The binder covered a surface of the target formed by its N-terminal strand, a strand near its C-terminus, the hydrophobic side chains between them and a neighbouring loop bearing an exposed aspartate. The target was a 2Fe-2S ferredoxin-type domain-containing protein from Flavobacteriales, and the binder was an antibody Fv. All structures and binding outcomes described here came from computational prediction, and none was measured experimentally.

Target sequence: MHHLSVKEDESILDAALDAGIDAPYSCQGGVCATCMAKVIDGAAKLTKNMVLTDSEIADGMILTCQAHPITPTMIINYDDI

Starting design: VH: QVQLVQSGAEVKKPGSSVKVSCKASGGTLSSSPVSWVRQAPGQGLEWMGWIKPFRGTTNYAQKFQGRVIITADESSNTAYMELNSLKSEDTAVYYCAKGSGIIIITDKPGNFNALDIWGQGTMVTVSS VL: DIVLTQTPLSLPVSLGDQASISCRSSQSLLDSYGNNNLHWYLQKPGQSPKLLIYKVSDRFSGVPDRFSGSGSGTDFTLKISRVEAEDLGVYFCSQSDEDLRYTFGAGTKLELK

In silico complex, binder last:
């Protein structure tokens, strides 16, 4: 479990990698699902999404390489996807 | 829920090697390091090392450096621990364990690296 | 390496007793974020260890509130306010450093008198 701060100008994935978390990624461009995680609490905005369906987004899926928090706190899970 | 399922019990002769597998289901290995912890009969817990599965980097306890090899296969979602040059003192239950892939986004960052997911254990018996 | 010393190694109790287990580390467990990375596990006979408390005092999901943790720096305590039969087993304290290296205390066996 990690507690992470995310700057306004960086993605969740960028903040995770800067903190030394072994977070998964490939494209970093919203065109693959390798960086996918599930939102348990809070919300994020995706800047690009070429992969997730509307149904998957409704289930709480995000692409962490494109995700920026829009709530003051969030809980995400890389294990529950 | 993420679960770790380990390979079955093994009986080995001194001087041989053992390789124990640890398969994750219900998630990916990449979210946190996978640790190996052993417990000799009637004894306490002893951390052996970890692997960061996505990048393949490892960290070994000094006691096991040179004898332990920890690997991961992302495509099969499985980690492995190999212990070489076995001695009778290596008779133990071997566990894989990891922290959850949960990230809490907050203004107070920190790493809370408790091992909250454990495999069922693999008994390795080393006898002549 | 950080050494964790648990006392007592054996703690005989009657059901309903309060129990207290001590863990002392050879050096401060305070990390660069200001957190003490001291955790408590319970291992019941024939089972894998289970996380009870992380970060000194935070109860893991599903852990009853009769378990509480306290301490800072080098001295830490686990308390059970009213021991139940399901609480019997071996308690381990554990630390993780900033390189994710773990050490464990030798364990405290909570057992019936």
């Amino acid at each position: 479990m990690h507690h992470l701060s995310v700057k306004e100008d960086e993605s969740i994935l960028d903040a995770a990698l800067d903190a030394g978390i072994d977070a998964p990624y490939s494209c970093q461009g919203g065109v693959c699902a390798t960086c996918m995680a599930k939102v348990i609490d809070g919300a994020a905005k995706l800047t690009k999404n070429m992969v997730l369906t509307d149904s998957e987004i409704a289930d709480g899926m995000i692409l962490t390489c494109q995700a920026h928090p829009i709530t003051p706190t969030m809980i995400i899970n890389y294990d529950d996807i | 829920q993420v679960q770790l399922v380990q390979s079955g019990a093994e009986v080995k002769k001194p001087g041989s090697s053992v390789k124990v597998s640890c398969k994750a289901s219900g998630g990916t290995l990449s979210s946190s390091p996978v640790s190996w912890v052993r417990q000799a009969p009637g004894q306490g817990l002893e951390w052996m090392g970890w692997i960061k599965p996505f990048r393949g980097t490892t960290n070994y306890a000094q006691k096991f450096q040179g004898r332990v090899i920890i690997t991961a296969d992302e495509s099969s979602n499985t980690a492995y621990m190999e212990l070489n040059s076995l001695k009778s003192e290596d008779t133990a239950v071997y566990y894989c364990a990891k922290g959850s892939g949960i990230i809490i986004i907050t203004d107070k960052p920190g790493n809370f690296n408790a091992l909250d997911i454990w495999g069922q254990g693999t008994m390795v018996t080393v006898s002549s | 390496d950080i050494v964790l010393t648990q006392t007592p190694l054996s703690l005989p109790v009657s059901l309903g007793d309060q129990a207290s287990i001590s863990c002392r580390s050879s050096q401060s467990l305070l990390d660069s974020y200001g957190n003490n990375n001291l955790h408590w596990y319970l291992q019941k006979p024939g089972q894998s260890p289970k996380l009870l408390i992380y970060k000194v005092s935070d109860r893991f999901s599903g852990v009853p509130d009769r378990f509480s943790g306290s301490g800072s720096g080098t001295d830490f305590t686990l308390k059970i306010s009213r021991v139940e039969a399901e609480d019997l087993g071996v308690y381990f304290c554990s630390q993780s450093d900033e390189d994710l290296r773990y050490t464990f205390g030798a364990g405290t066996k909570l057992e019936l008198k």

Residues were numbered sequentially along each chain, not by an antibody convention. In the starting model, heavy-chain residues 100 to 106 of CDR-H3 made backbone hydrogen bonds to target residues 1 to 4 on one side and 74 to 78 on the other, much as a strand pairs within a sheet. Heavy-chain CDR-H2 met the target loop around Asp22, and light-chain Tyr54 touched target Met1. Each mutant was made from, and compared with, the best design up to that point, called the reference.

With heavy-chain Asn113→Ser in place, predicted binding rose sharply. The asparagine, in CDR-H3, had only grazed target Met1 and His2, whereas the serine packed against His2 and hydrogen-bonded to it. Heavy-chain Ser32 and Ile103 also closed on that histidine, although the salt bridge from heavy-chain Lys98 to target Asp79 was among the contacts lost. The shorter side chain probably let the binder settle more closely around the target's N-terminus. This mutant became the reference.

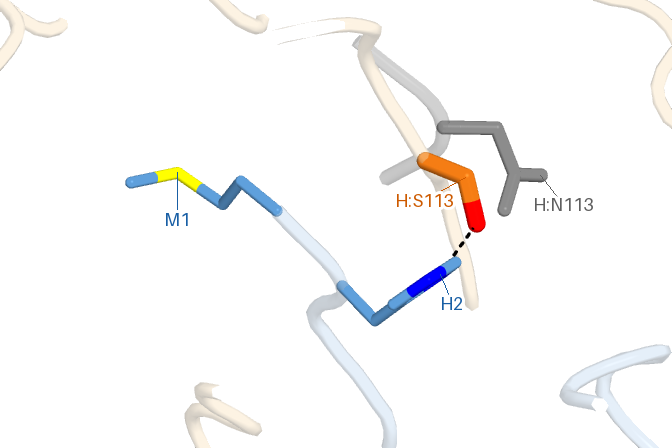
Heavy-chain Asn113→Ser beside target Met1 and His2, with the earlier binder laid onto the new pose, the old side chain in gray, the new one in orange and target residues in blue. Here and below, any dashes link polar atoms that lie close in one sampled model; the discussion ignores those that don't recur across predictions.

With heavy-chain Asp116→Val, the models suggested, the binder might well hold the target far less avidly. This CDR-H3 aspartate had packed against target Met1 and hydrogen-bonded to its backbone. Valine, which has no polar side-chain atoms, made no lasting contact, and heavy-chain Ser32 and Ile103 withdrew from target His2. The carboxylate may therefore have helped to seat the whole N-terminal segment. Aspartate was retained.

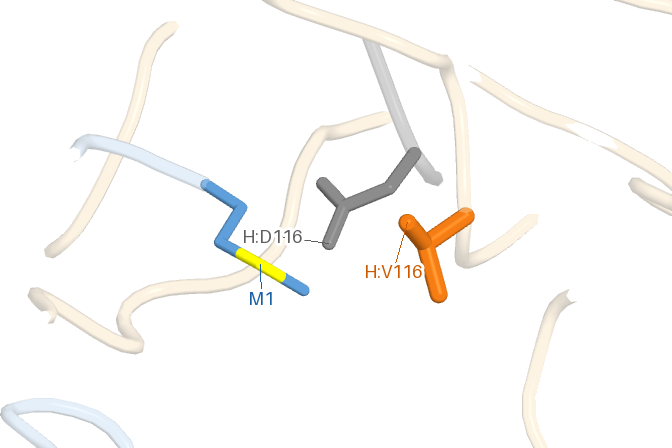
Heavy-chain Asp116→Val, shown with target Met1.

The heavy-chain Arg55→Ser mutant was predicted to engage the target less strongly than the reference did. From CDR-H2, the arginine had lain against target Asp22 and Tyr25, forming a salt bridge with Asp22 and a hydrogen bond to the backbone of Ala23. Serine hydrogen-bonded to Asp22 but provided none of the packing. It was probably too short to cover this loop, and the replacement was dropped.

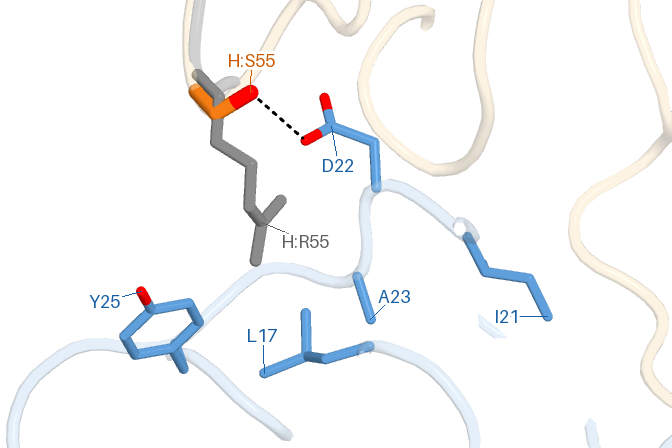
Heavy-chain Arg55→Ser, shown with target Leu17, Ile21, Asp22, Ala23 and Tyr25.

With heavy-chain Gly110→Pro in place, computed binding fell steeply. The backbone of this CDR-H3 glycine had hydrogen-bonded to target Ser5, and proline exchanged that bond for packing against target His3. Proline lacks an amide hydrogen and cannot adopt many of the conformations open to glycine, either of which could have disturbed the loop where it ran alongside the target. The reference was unchanged.

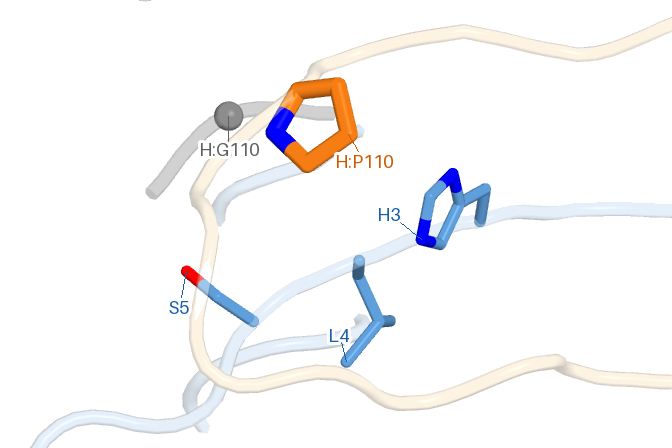
Heavy-chain Gly110→Pro, shown with target His3, Leu4 and Ser5.

With heavy-chain Gly101→Asn, the binder was expected to hold the target more avidly. The glycine, early in CDR-H3, had used its backbone to hydrogen-bond to target Tyr78 and Asp79. Asparagine kept the backbone pairing with Tyr78 and added a side chain that packed against Asp79 and hydrogen-bonded to it. Heavy-chain Thr28 also bonded to Asp79, while heavy-chain Ser31 switched from that residue to target His2. An amide is a good neutral partner for a carboxylate, and the fuller engagement of Asp79 plausibly explained the gain. This mutant, carrying both Ser113 and Asn101, became the reference.

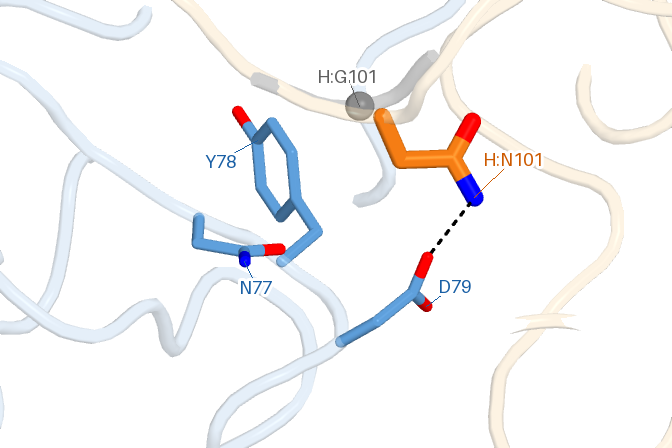
Heavy-chain Gly101→Asn, shown with target Asn77, Tyr78 and Asp79.

In the prediction, the heavy-chain Arg55→Met mutant engaged the target about as strongly as the reference did. Methionine could not form the salt bridge with target Asp22, but it preserved both the packing and the backbone hydrogen bond to that residue. Taken with the serine mutant, this suggested that a long side chain mattered more here than a positive charge. With no gain from the replacement, arginine stayed.

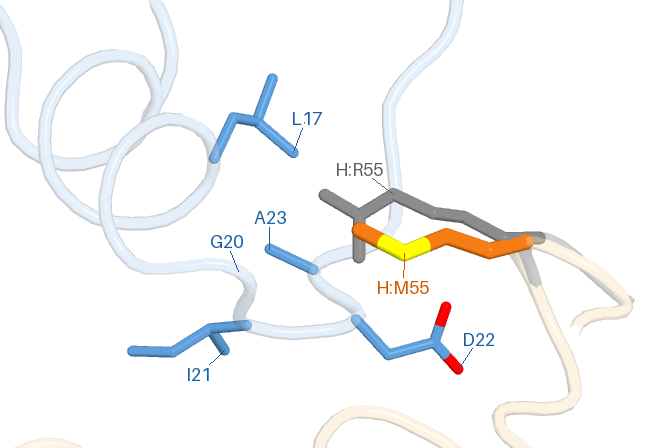
Heavy-chain Arg55→Met, shown with target Leu17, Gly20, Ile21, Asp22 and Ala23.

With heavy-chain Ile102→Gln in place, modelled binding declined. The isoleucine, in the strand-like stretch of CDR-H3, had packed against target Met1 and Asn77. Glutamine kept the backbone bond to target His2 but lay against target Ile75 instead, and neighbouring heavy-chain Asn101 lost its backbone pairing with target Tyr78. A β-branched hydrophobic residue favours an extended backbone, and it probably suited this site better than a flexible polar one. The replacement was not kept.

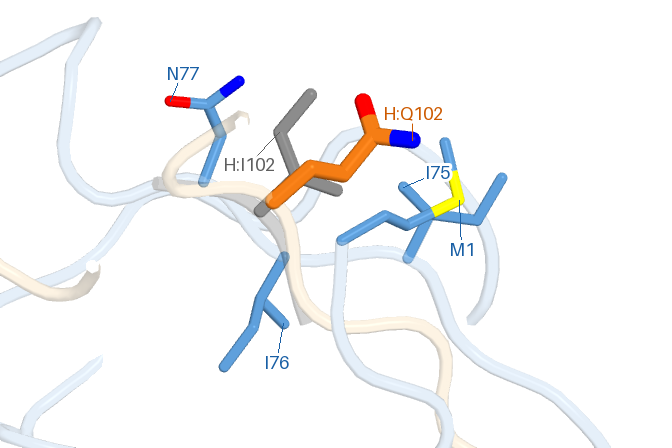
Heavy-chain Ile102→Gln, shown with target Met1, Ile75, Ile76 and Asn77.

With heavy-chain Phe54→Arg, the prediction was that the binder would hold the target much as before. The CDR-H2 phenylalanine had rested on target Pro24 and Tyr25. Arginine kept these contacts, packed against target Asp22 as well and hydrogen-bonded to the backbone of target Ala23 and Tyr25. However, heavy-chain Arg55 turned towards target Leu17 and Gly20, giving up its salt bridge and packing with Asp22. The gains and losses may have cancelled, and phenylalanine was retained.

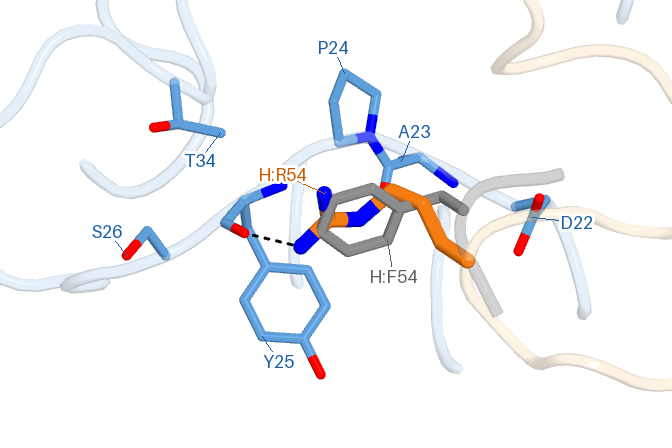
Heavy-chain Phe54→Arg, shown with target Asp22, Ala23, Pro24 and Tyr25.

The heavy-chain Ile105→Met mutant engaged the target less strongly than the reference in the computed comparison. This CDR-H3 isoleucine had occupied a hydrophobic pocket lined by target Val6, Ile12, Pro69, Met74 and Ile76. Methionine exchanged Pro69 for target Leu4 and kept the rest, including the backbone bond to Met74. So modest a change in contacts did not readily explain the loss, though the pocket may have preferred a compact, branched side chain to a flexible one. Isoleucine remained.

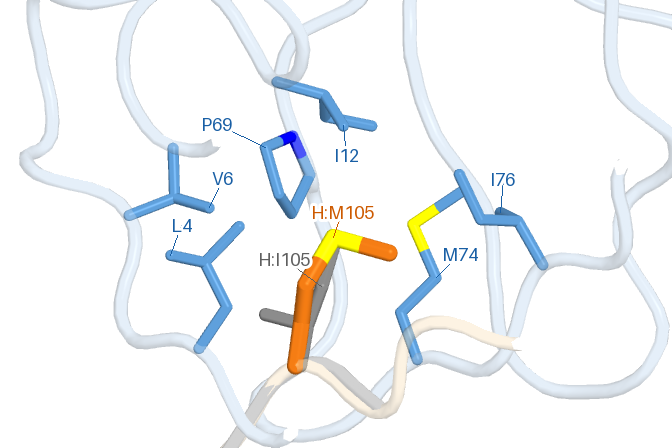
Heavy-chain Ile105→Met, shown with target Leu4, Val6, Ile12, Pro69, Met74 and Ile76.

With heavy-chain Phe112→Trp in place, predicted binding stayed roughly level. The phenylalanine, in CDR-H3, had packed against target Met1 and His3. Tryptophan lost the contact with Met1 but still lay against His3 and added a hydrogen bond to it. Either aromatic ring seemed an adequate partner for the histidine, and the reference was left as it was.

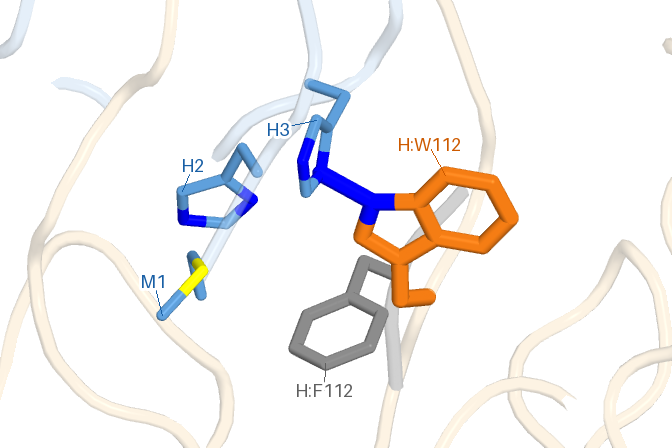
Heavy-chain Phe112→Trp, shown with target Met1, His2 and His3.

With heavy-chain Lys52→Phe, the binder was computed to hold the target far less avidly. This CDR-H2 lysine had hydrogen-bonded to the backbone of target Gly20 and packed against target Asp22. The mutant could not be placed reliably on the target, so its contacts were unknown. A rigid ring with no hydrogen-bond donor was presumably a poor substitute for an amine beside a backbone carbonyl and an acidic residue. Lysine was retained.

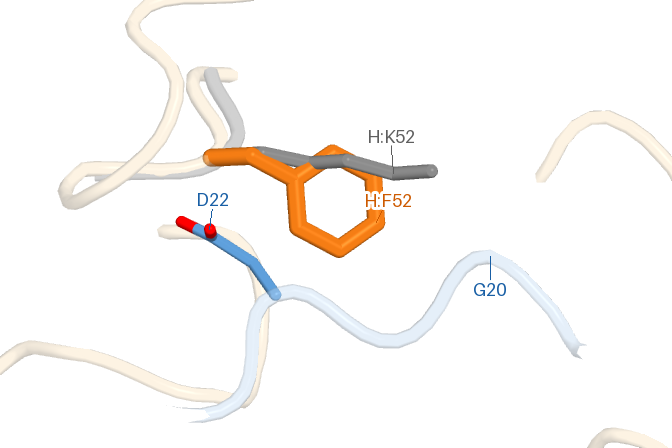
Heavy-chain Lys52→Phe, shown with target Gly20 and Asp22.

The heavy-chain Ile104→His mutant was expected to engage the target about as strongly as the reference did. Like the isoleucine, histidine packed against target Met1 and His3 and maintained the backbone bonds from CDR-H3 to target His2 and Leu4. It also reached target Ile75, while light-chain Tyr54 took the place of heavy-chain Ile102 against Met1. This position appeared to contribute largely through its backbone, leaving some freedom in the side chain. The replacement was not carried forward.

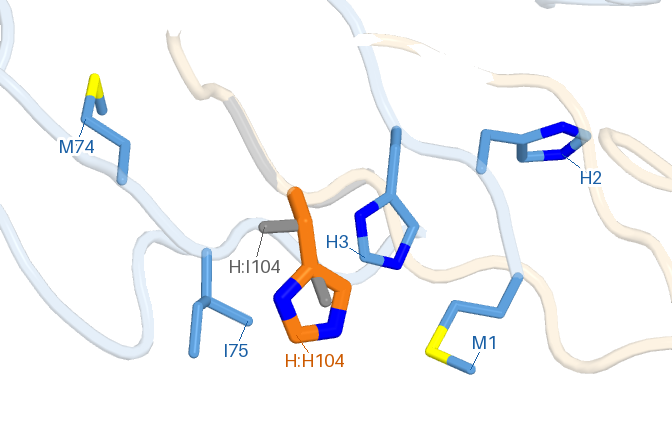
Heavy-chain Ile104→His, shown with target Met1, His2, His3, Met74 and Ile75.

With heavy-chain Ser31→Asp in place, modelled binding dropped sharply. The serine, in CDR-H1, had hydrogen-bonded to target His2, packed against target Tyr78 and paired with the backbone of target Asp22. No dependable arrangement of the mutant complex emerged. A likely difficulty was the negative charge introduced into a close-fitting site near target Asp22 and Asp79. The reference stood.

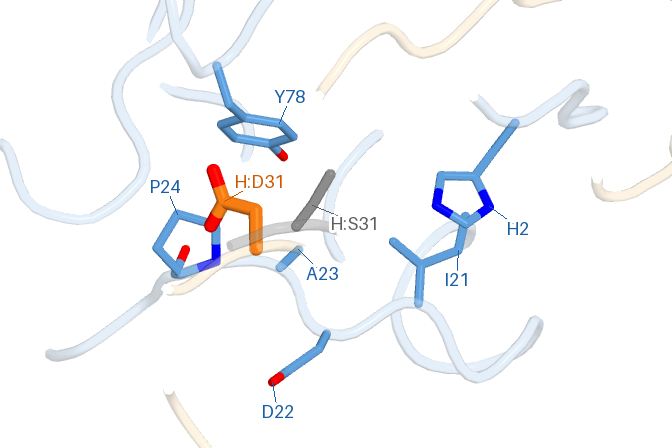
Heavy-chain Ser31→Asp, shown with target His2, Ile21, Asp22 and Tyr78.

With heavy-chain Ser31→Tyr, the models indicated, the binder might well hold the target much less avidly. Tyrosine kept the backbone bond to target Asp22 and spread across target Ile21, Ala23, Pro24 and Tyr78. Yet the hydrogen bond to target His2 disappeared, as did one from heavy-chain Thr28 to target Asp79. The broader packing apparently could not make up for these bonds, and the ring may have been too large for the site. This replacement was also discarded.

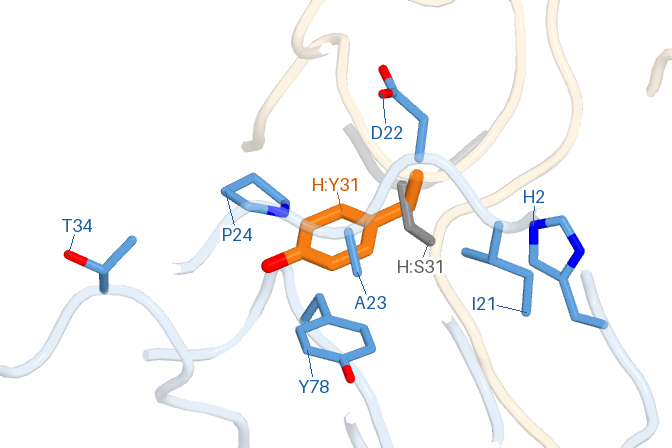
Heavy-chain Ser31→Tyr, shown with target His2, Ile21, Asp22, Ala23, Pro24 and Tyr78.

The heavy-chain Ser31→Thr mutant was predicted to engage the target more strongly than the reference did. Threonine preserved the serine's contacts with target His2, Asp22 and Tyr78, and added packing against target Ile21, Asp22 and Ala23. Together, the replacements at this position suggested a site that needed a small, neutral hydrogen-bonding residue but had room for an extra methyl group. This mutant became the reference.

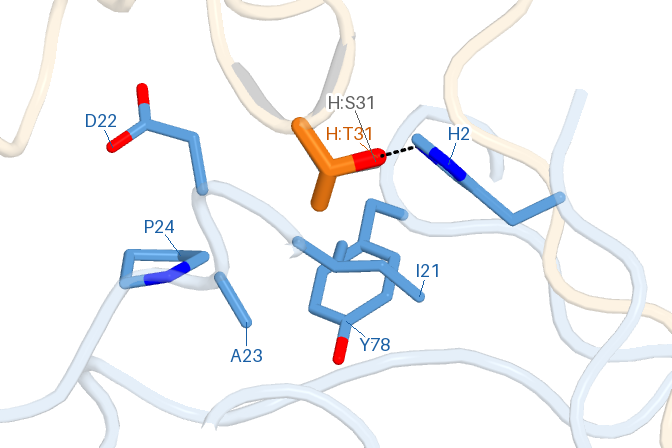
Heavy-chain Ser31→Thr, shown with target His2, Ile21, Asp22, Ala23 and Tyr78.

The best design overall was thus heavy-chain Ser31→Thr/Gly101→Asn/Asn113→Ser, with the light chain unaltered. Its interface was modelled with confidence, and its predicted binding was far stronger than that of the starting design. Heavy-chain Ser113 and Asp116 no longer made steady contact with the target in this model, so their effects may have been partly indirect, through the shape of CDR-H3.

Final design: VH: QVQLVQSGAEVKKPGSSVKVSCKASGGTLSTSPVSWVRQAPGQGLEWMGWIKPFRGTTNYAQKFQGRVIITADESSNTAYMELNSLKSEDTAVYYCAKGSNIIIITDKPGNFSALDIWGQGTMVTVSS VL: DIVLTQTPLSLPVSLGDQASISCRSSQSLLDSYGNNNLHWYLQKPGQSPKLLIYKVSDRFSGVPDRFSGSGSGTDFTLKISRVEAEDLGVYFCSQSDEDLRYTFGAGTKLELK

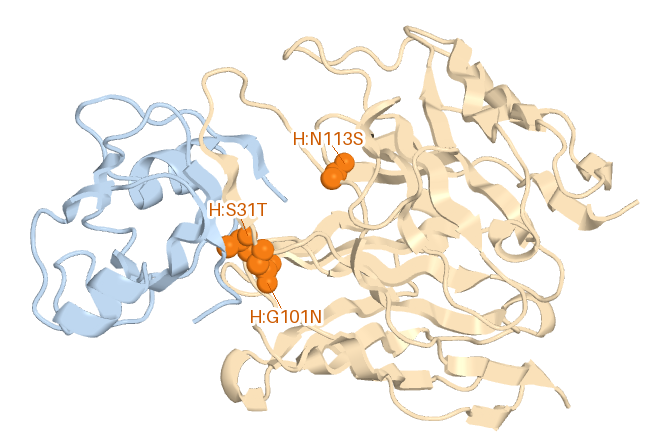
The final complex, with the target in pale blue, the binder in pale orange and the side chains that differ from the starting design as orange spheres.

Overall, the predictions favoured a binder whose CDR-H3 paired by its backbone with both target strands. Branched hydrophobic residues were preferred at heavy-chain 102, against target Met1 and Asn77, and at heavy-chain 105, in the pocket around target Val6, Ile12 and Met74. Around this core, they favoured compact polar side chains on the heavy chain: threonine at 31 facing target His2, asparagine at 101 facing target Asp79, serine at 113 and aspartate at 116. The target's Asp22 loop was best served by lysine at heavy-chain 52 and a long side chain, not necessarily charged, at 55. Heavy-chain positions 54, 104 and 112 each tolerated another large residue without benefit. The heavy-chain changes to avoid were an acidic or bulky residue at 31, an aromatic ring at 52, a short side chain at 55, glutamine at 102, methionine at 105, proline in place of Gly110 and loss of the carboxylate at 116.